Researcher: A valine lies among charged side chains on the strands that form this site in carbon monoxide dehydrogenase from Alphaproteobacteria. The target sequence is MKIEGEFEVEAPRSEVWDRIRDPQVMGACIPGCEAVEQVDDMAYRANISVKVGPIKARFNLLVEVLEERPEHTILSRTSGEEGTRASVVTSDNVVRLCDTDSGGTRVDYAADVSVTGRLGKFGLGIFRKKADQLAAQFVENFRARLGVTA

The starting nanobody, numbered sequentially like the target, is DVQLVESGGGLVQAGGSLRVSCAASGRTLDEYTMGWFRQAPGKEREFVAAIHWYFGSTYYADSVKGRFTISRDSAKNTVYLQMNSLKPEDTAVYYCAAKEWIGGDWVTDPDDADYWGQGTQVTVSS

The predicted pose of the binder on its target:
Amino acid sequence: MKIEGEFEVEAPRSEVWDRIRDPQVMGACIPGCEAVEQVDDMAYRANISVKVGPIKARFNLLVEVLEERPEHTILSRTSGEEGTRASVVTSDNVVRLCDTDSGGTRVDYAADVSVTGRLGKFGLGIFRKKADQLAAQFVENFRARLGVTA
Amino acid sequence: DVQLVESGGGLVQAGGSLRVSCAASGRTLDEYTMGWFRQAPGKEREFVAAIHWYFGSTYYADSVKGRFTISRDSAKNTVYLQMNSLKPEDTAVYYCAAKEWIGGDWVTDPDDADYWGQGTQVTVSS
Repeated sequence: MKIEGEFEVEAPRSEVWDRIRDPQVMGACIPGCEAVEQVDDMAYRANISVKVGPIKARFNLLVEVLEERPEHTILSRTSGEEGTRASVVTSDNVVRLCDTDSGGTRVDYAADVSVTGRLGKFGLGIFRKKADQLAAQFVENFRARLGVTA
Repeated sequence: DVQLVESGGGLVQAGGSLRVSCAASGRTLDEYTMGWFRQAPGKEREFVAAIHWYFGSTYYADSVKGRFTISRDSAKNTVYLQMNSLKPEDTAVYYCAAKEWIGGDWVTDPDDADYWGQGTQVTVSS
């Protein structure tokens, strides 16, 4: 399941880069994120709880930054489990920053998410709608932390 | 700029196998999806298969799933399409293409591709 989107912020690309790379900022913007722990320079763990109708899911995720082009691109991989191996989650992710004509930044993102096990049995349609809602909430939270949309 | 050069096309009997290659040069492809399209006489260009260069994730048209395999060799900057169990309807010019992974839907709109090769002919006789 590929999740992608774009948004703009009224901040320089260097400022957006510094914020989007900070695991604490990212954790604060992700709905349901309960904890973020940096494991090393290029990896962090996140515990995330979400609810999709009657389904409650807790994820223990490892995010690995595989490559960076400063102020331009982040390539990362997310892996982990929901429950005690009840579901397995993997995602290949790309984030790209571009300047806007007004001196701000456009953020383009894509994630190719795979879920197997308990949650994988519910089909993609249920999770796509929730993933889109979480992405929209993340964007709103991220803009608020940059202080440009208030 | 990216330059794409296909090779390996030819004539093969139905049920046979063929591998086509696409050598890429010019720039790093880490943010690109590489892919194959084909165009039969009198038909529009259609998506066949794609692979994300960095992650290795693969995608196939329903008509080729289970018969075709896309792969890459990072050391050679080359993408391969292994075509097995070939049918006469697989006869086409096969084009290599590259597209930035973010944005666009080149499956339904081939014009979203950023770079194209010149094509290699694959002919499957009955």

Modeller: That valine is the target's V94. Every structure here, and every gain, loss or lack of change, is computed rather than measured. Each mutant is compared with the reference, the best design so far, and all mutations are in the nanobody.

Researcher: I102 in CDR3 packs against target V94, R96 and D108. What does I102D do?

Modeller: The modelled interface deteriorates, and no reliable pose emerges. Aspartate probably covers V94 poorly and brings a negative charge close to D108.

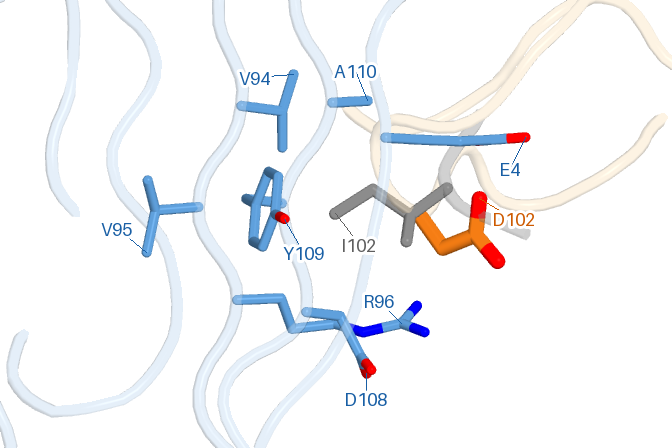
I102D overlaid on the reference pose near target V94, R96 and D108, with the old side chain gray, the new one orange and target residues blue. Each close-up shows one of several predicted models, with close polar atoms joined by dashes; the discussion ignores those that don't recur across predictions.

Researcher: And E31Y+W101R+I102E? In CDR1, E31 forms a salt bridge with target R69 and a hydrogen bond with T73. Beside I102, W101 lies against target K2, D92, N93, V94 and D112.

Modeller: This mutant is predicted to bind more weakly, and its placement is uncertain. It removes a salt bridge and puts charges over V94, but the individual effects cannot be separated.

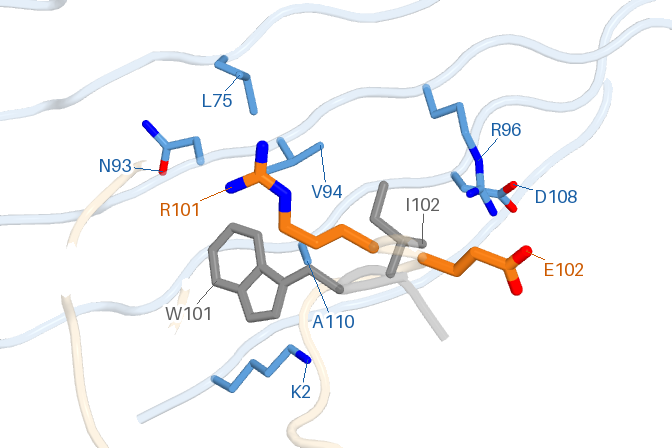
W101R+I102E overlaid on the reference pose near target K2, V94, R96 and D108.

Researcher: E100 in CDR3 makes a salt bridge with target R96. What about E100D?

Modeller: The modelled interface improves, and this becomes the reference. The bridge persists, while W101 leaves target D92 and gains A110 and A111. The shorter acid may hold the same charge pair with less flexibility, letting the loop settle differently.

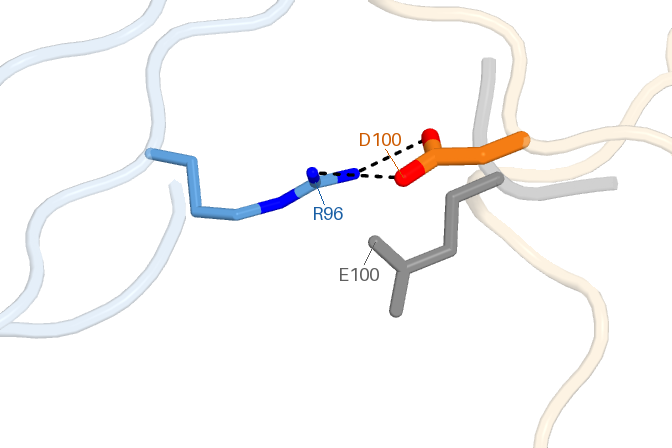
E100D beside target R96.

Researcher: G104 in CDR3 hydrogen-bonds to target K2 through its backbone. How does G104K fare?

Modeller: It is predicted to destabilize the complex severely, leaving no trustworthy pose. The loop probably needs glycine's small size or backbone freedom here, and lysine may also be repelled by K2.

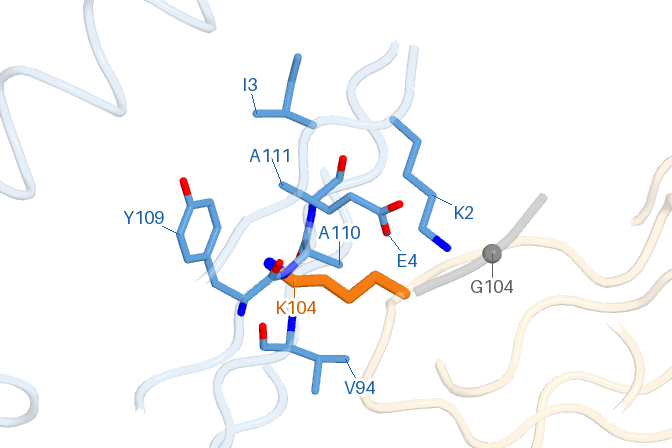
G104K overlaid on the reference pose near target K2, I3 and E4.

Researcher: What if D100Y replaces the aspartate paired with target R96?

Modeller: Predicted binding is much weaker, and the model cannot place the nanobody confidently. Tyrosine removes the negative charge and adds bulk where a short acid seems to fit.

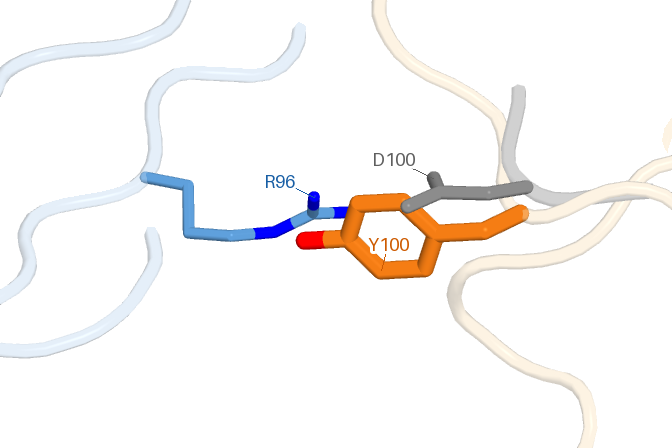
D100Y overlaid on the reference pose beside target R96.

Researcher: F55 in CDR2 rests on target L66, L75, D92, N93 and V94. What happens with F55T?

Modeller: The modelled interface deteriorates sharply, with no dependable pose. Threonine is probably too small and polar to cover the leucines and valine as the ring does.

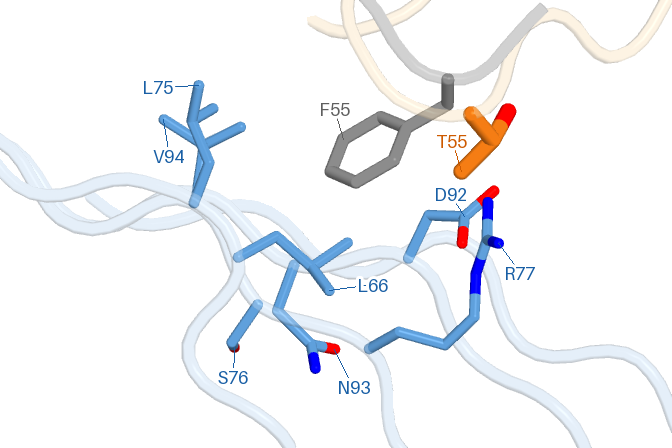
F55T overlaid on the reference pose near target L66, L75, D92 and V94.

Researcher: H52 in CDR2 has no consistent contact with the target. What does H52R change?

Modeller: The mutant is predicted to bind more tightly and is the new reference. Arginine reaches target D112 to form a salt bridge, which apparently outweighs its closeness to the positive K2. Nearby, W101 trades its packing on target K2 for D92, and F55 loses V94.

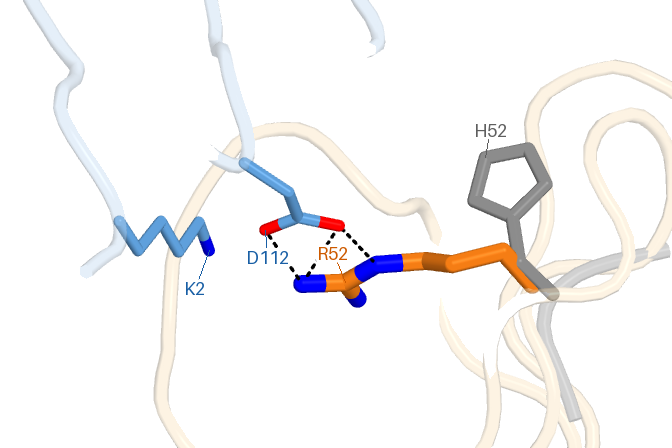
H52R with target K2 and D112.

Researcher: Consider D30V+R52Q+F55G. D30 in CDR1 pairs with target R69 but sits near the like-charged E67. R52 bridges to target D112, and F55 covers the patch around L66 and L75.

Modeller: Together they are predicted to destabilize the complex greatly, and the pose is unresolved. Losing the ring could be enough, given F55T, but charge pairs go too, so no single mutation can be blamed.

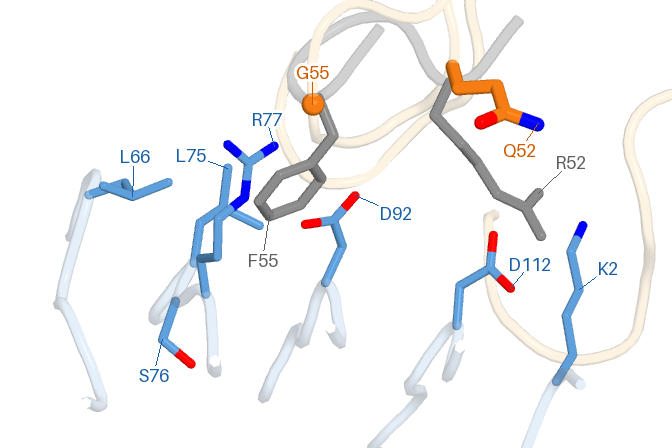
R52Q+F55G with target K2, L66, L75, D92 and D112.

Researcher: Y54 in CDR2 packs on target L66, E67 and L75 and hydrogen-bonds to the L66 backbone. What about Y54F?

Modeller: The modelled interface improves, so F54 is carried forward. The ring keeps the same packing without the hydrogen bond. Perhaps that bond does not repay the cost of stripping water from a hydroxyl beside the leucines.

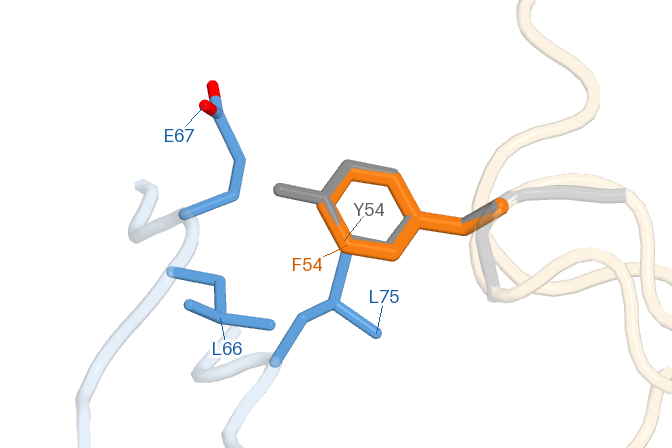
Y54F against target L66, E67 and L75.

Researcher: Y59, also in CDR2, hydrogen-bonds to target D112. How does Y59F compare?

Modeller: Predicted binding is essentially unchanged, and the reference keeps Y59. Phenylalanine only grazes D112. The hydrogen bond seems dispensable, possibly because R52 already engages that aspartate.

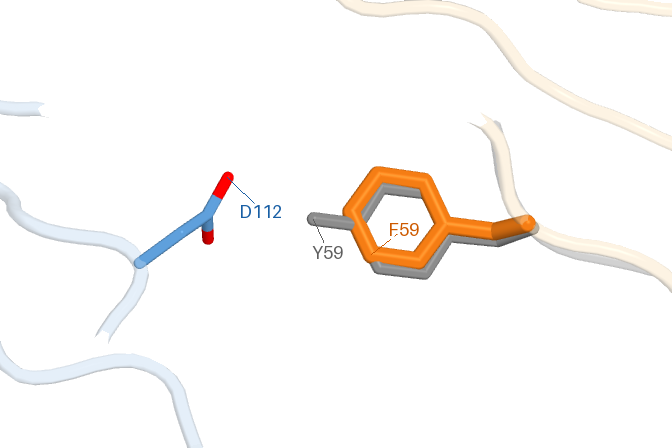
Y59F beside target D112.

Researcher: W101 now lies across target D92, N93, V94, A110, A111 and D112, with its backbone bonded to K2. What does W101N do?

Modeller: It is predicted to bind far more weakly, and no convincing pose is found. A small polar amide probably leaves V94 and the neighbouring alanines poorly covered.

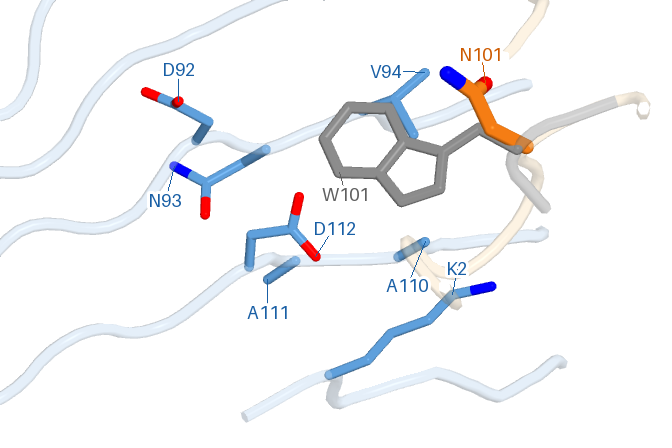
W101N overlaid on the reference pose near target K2, V94, A110 and D112.

Researcher: And W101F, at that same position over target V94?

Modeller: The modelled interface holds about level, so the reference stays. F101 keeps the backbone bond and packs on target K2, D92, V94 and A110. F55 exchanges target S76 and N93 for V94, I102 gains A110, and Y59 loses its bond to D112. A smaller aromatic ring appears sufficient when its neighbours adjust.

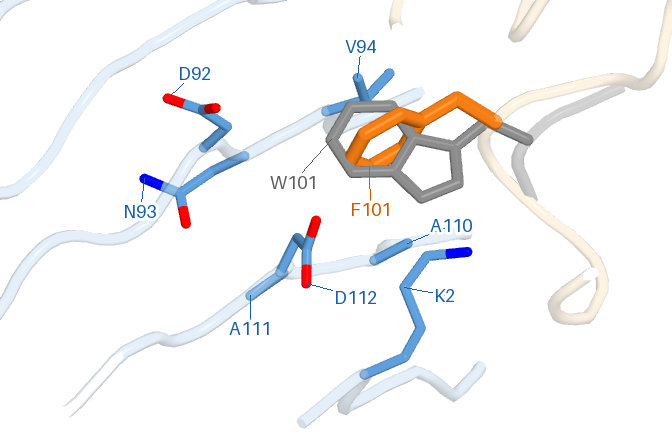
W101F with target K2, D92, V94 and A110.

Researcher: D100 still forms its salt bridge with target R96. What follows from D100R?

Modeller: The reversal is predicted to destabilize the complex strongly. R100 packs against R96, putting positive charges together, and I102 loses its contact with R96. With the tyrosine result, this suggests that the position needs an acid.

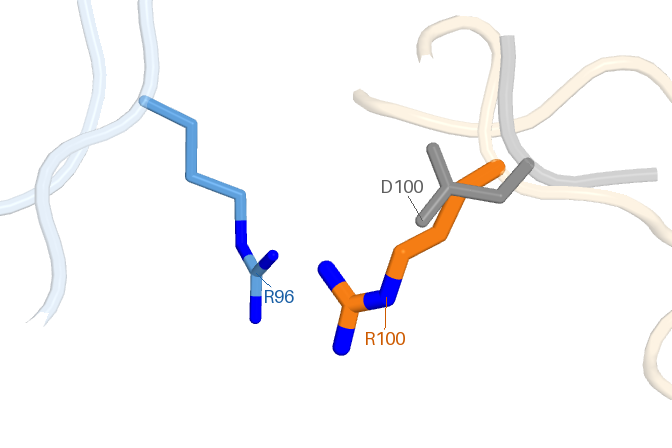
D100R beside target R96.

Researcher: What about I102Y, where the isoleucine touches target V94, R96 and D108?

Modeller: Predicted binding weakens. Tyrosine packs on target R96, D108 and Y109 but leaves V94, while W101 loses N93 and A111. Like aspartate, it seems a poor substitute for a compact hydrocarbon against the valine.

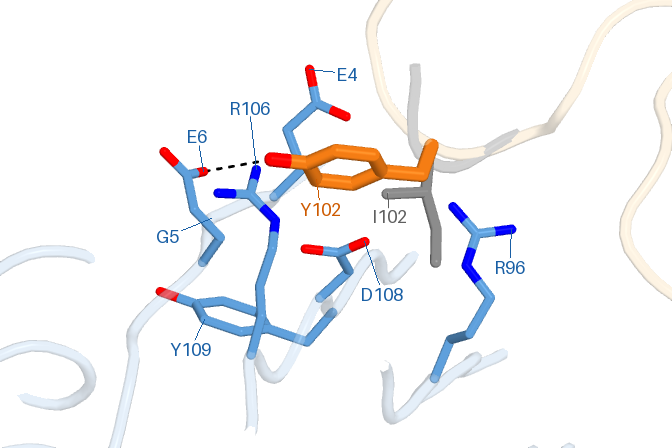
I102Y with target R96, D108 and Y109.

Researcher: S57 in CDR2 hydrogen-bonds to target D92. How does S57G turn out?

Modeller: The modelled interface deteriorates badly, and the nanobody's position becomes uncertain. Glycine offers the target's acids no side chain to pair with and may also loosen the loop carrying F54 and F55.

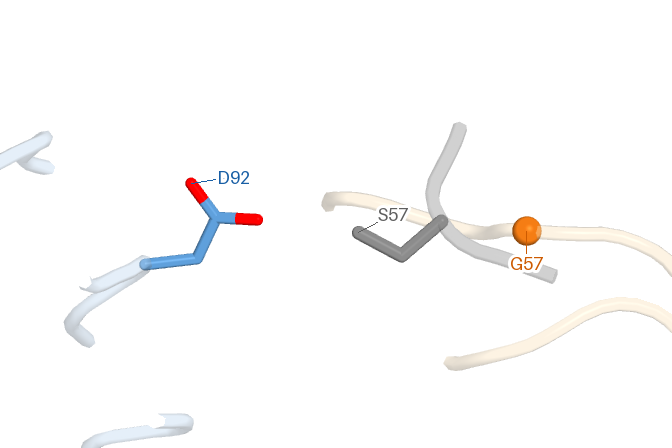
S57G beside target D92.

Researcher: What about S57K+Y59F+W101F? S57 bonds to target D92, Y59 bonds to D112, and W101 covers the area around V94.

Modeller: The combination is predicted to stabilize the complex and becomes the reference. K57 forms a salt bridge with target D112, which F59 hardly reaches. F101 packs on target K2, V94, A110 and D112, while F55 gains V94 and loses S76 and N93. The serine's bond to D92 is therefore replaceable. Since the other mutations are neutral individually, the lysine is a plausible contributor, but no mutant isolates it.

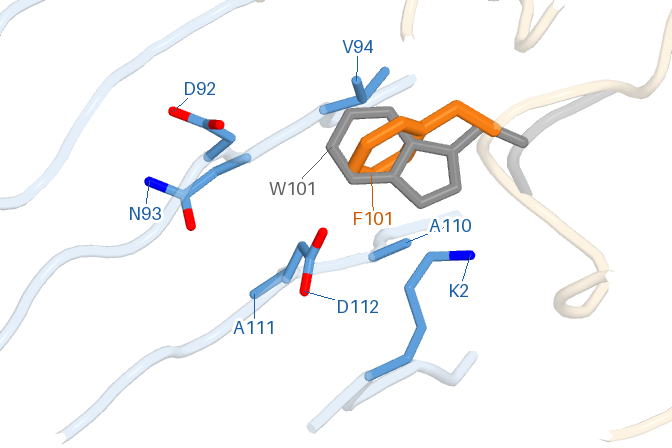
W101F, one mutation of this mutant, with target K2, V94, A110 and D112.

Researcher: And F59A+I102Y+G103T? F59 just brushes target D112, I102 packs on V94, R96, D108, Y109 and A110, and the backbone of G103 in CDR3 bonds to target E4.

Modeller: This mutant is predicted to bind much more weakly, with no credible pose. I102Y is already unfavorable alone, and threonine may distort the backbone beside E4, but each mutation's share is unknown.

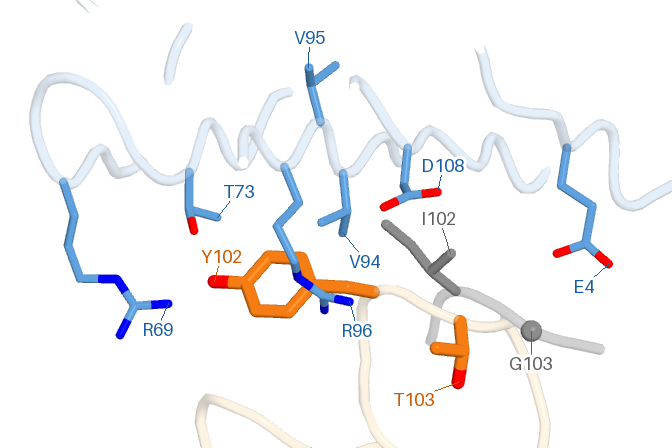
I102Y+G103T overlaid on the reference pose near target E4, V94, R96 and D108.

Researcher: Which design comes out best overall?

Modeller: The one carrying H52R+Y54F+S57K+Y59F+E100D+W101F. It has a confidently modelled interface and is predicted to bind far more tightly than the start. Its sequence is DVQLVESGGGLVQAGGSLRVSCAASGRTLDEYTMGWFRQAPGKEREFVAAIRWFFGKTFYADSVKGRFTISRDSAKNTVYLQMNSLKPEDTAVYYCAAKDFIGGDWVTDPDDADYWGQGTQVTVSS

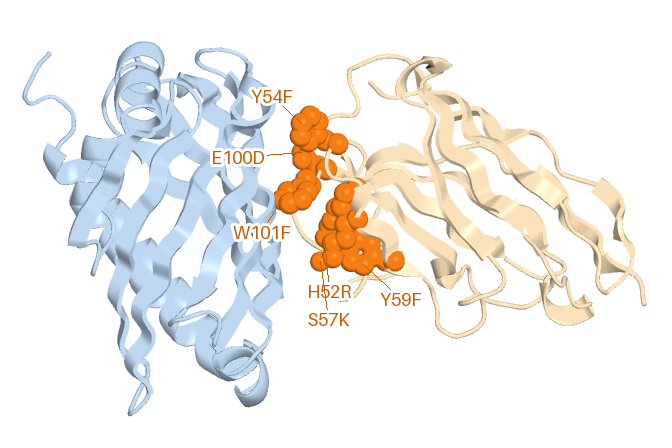
The final complex, with the target pale blue, the nanobody pale orange and side chains that differ from the start as orange spheres.

Researcher: What does this target want from a binder?

Modeller: The predictions favor hydrophobic packing ringed by matched charges. Phenylalanines at nanobody positions 54 and 55 cover the patch running from target L66 and L75 to V94. An aromatic ring at 101, either tryptophan or phenylalanine, and isoleucine at 102 cover V94 and A110.

Around that core, they favor a short acid at 100 for target R96 and arginine at 52 for D112, with lysine at 57 a likely partner. E31 pairs with target R69 and R96 in the final model, though it is never changed alone. Glycines at 103 and 104 bring the backbone against target K2 and E4, with firmer evidence for keeping 104. The tyrosine hydroxyls at 54 and 59 appear unnecessary.

The predictions disfavor small polar replacements at 55 and 101, an acid or tyrosine at 102, an aromatic or positive side chain at 100, glycine at 57 and lysine at 104.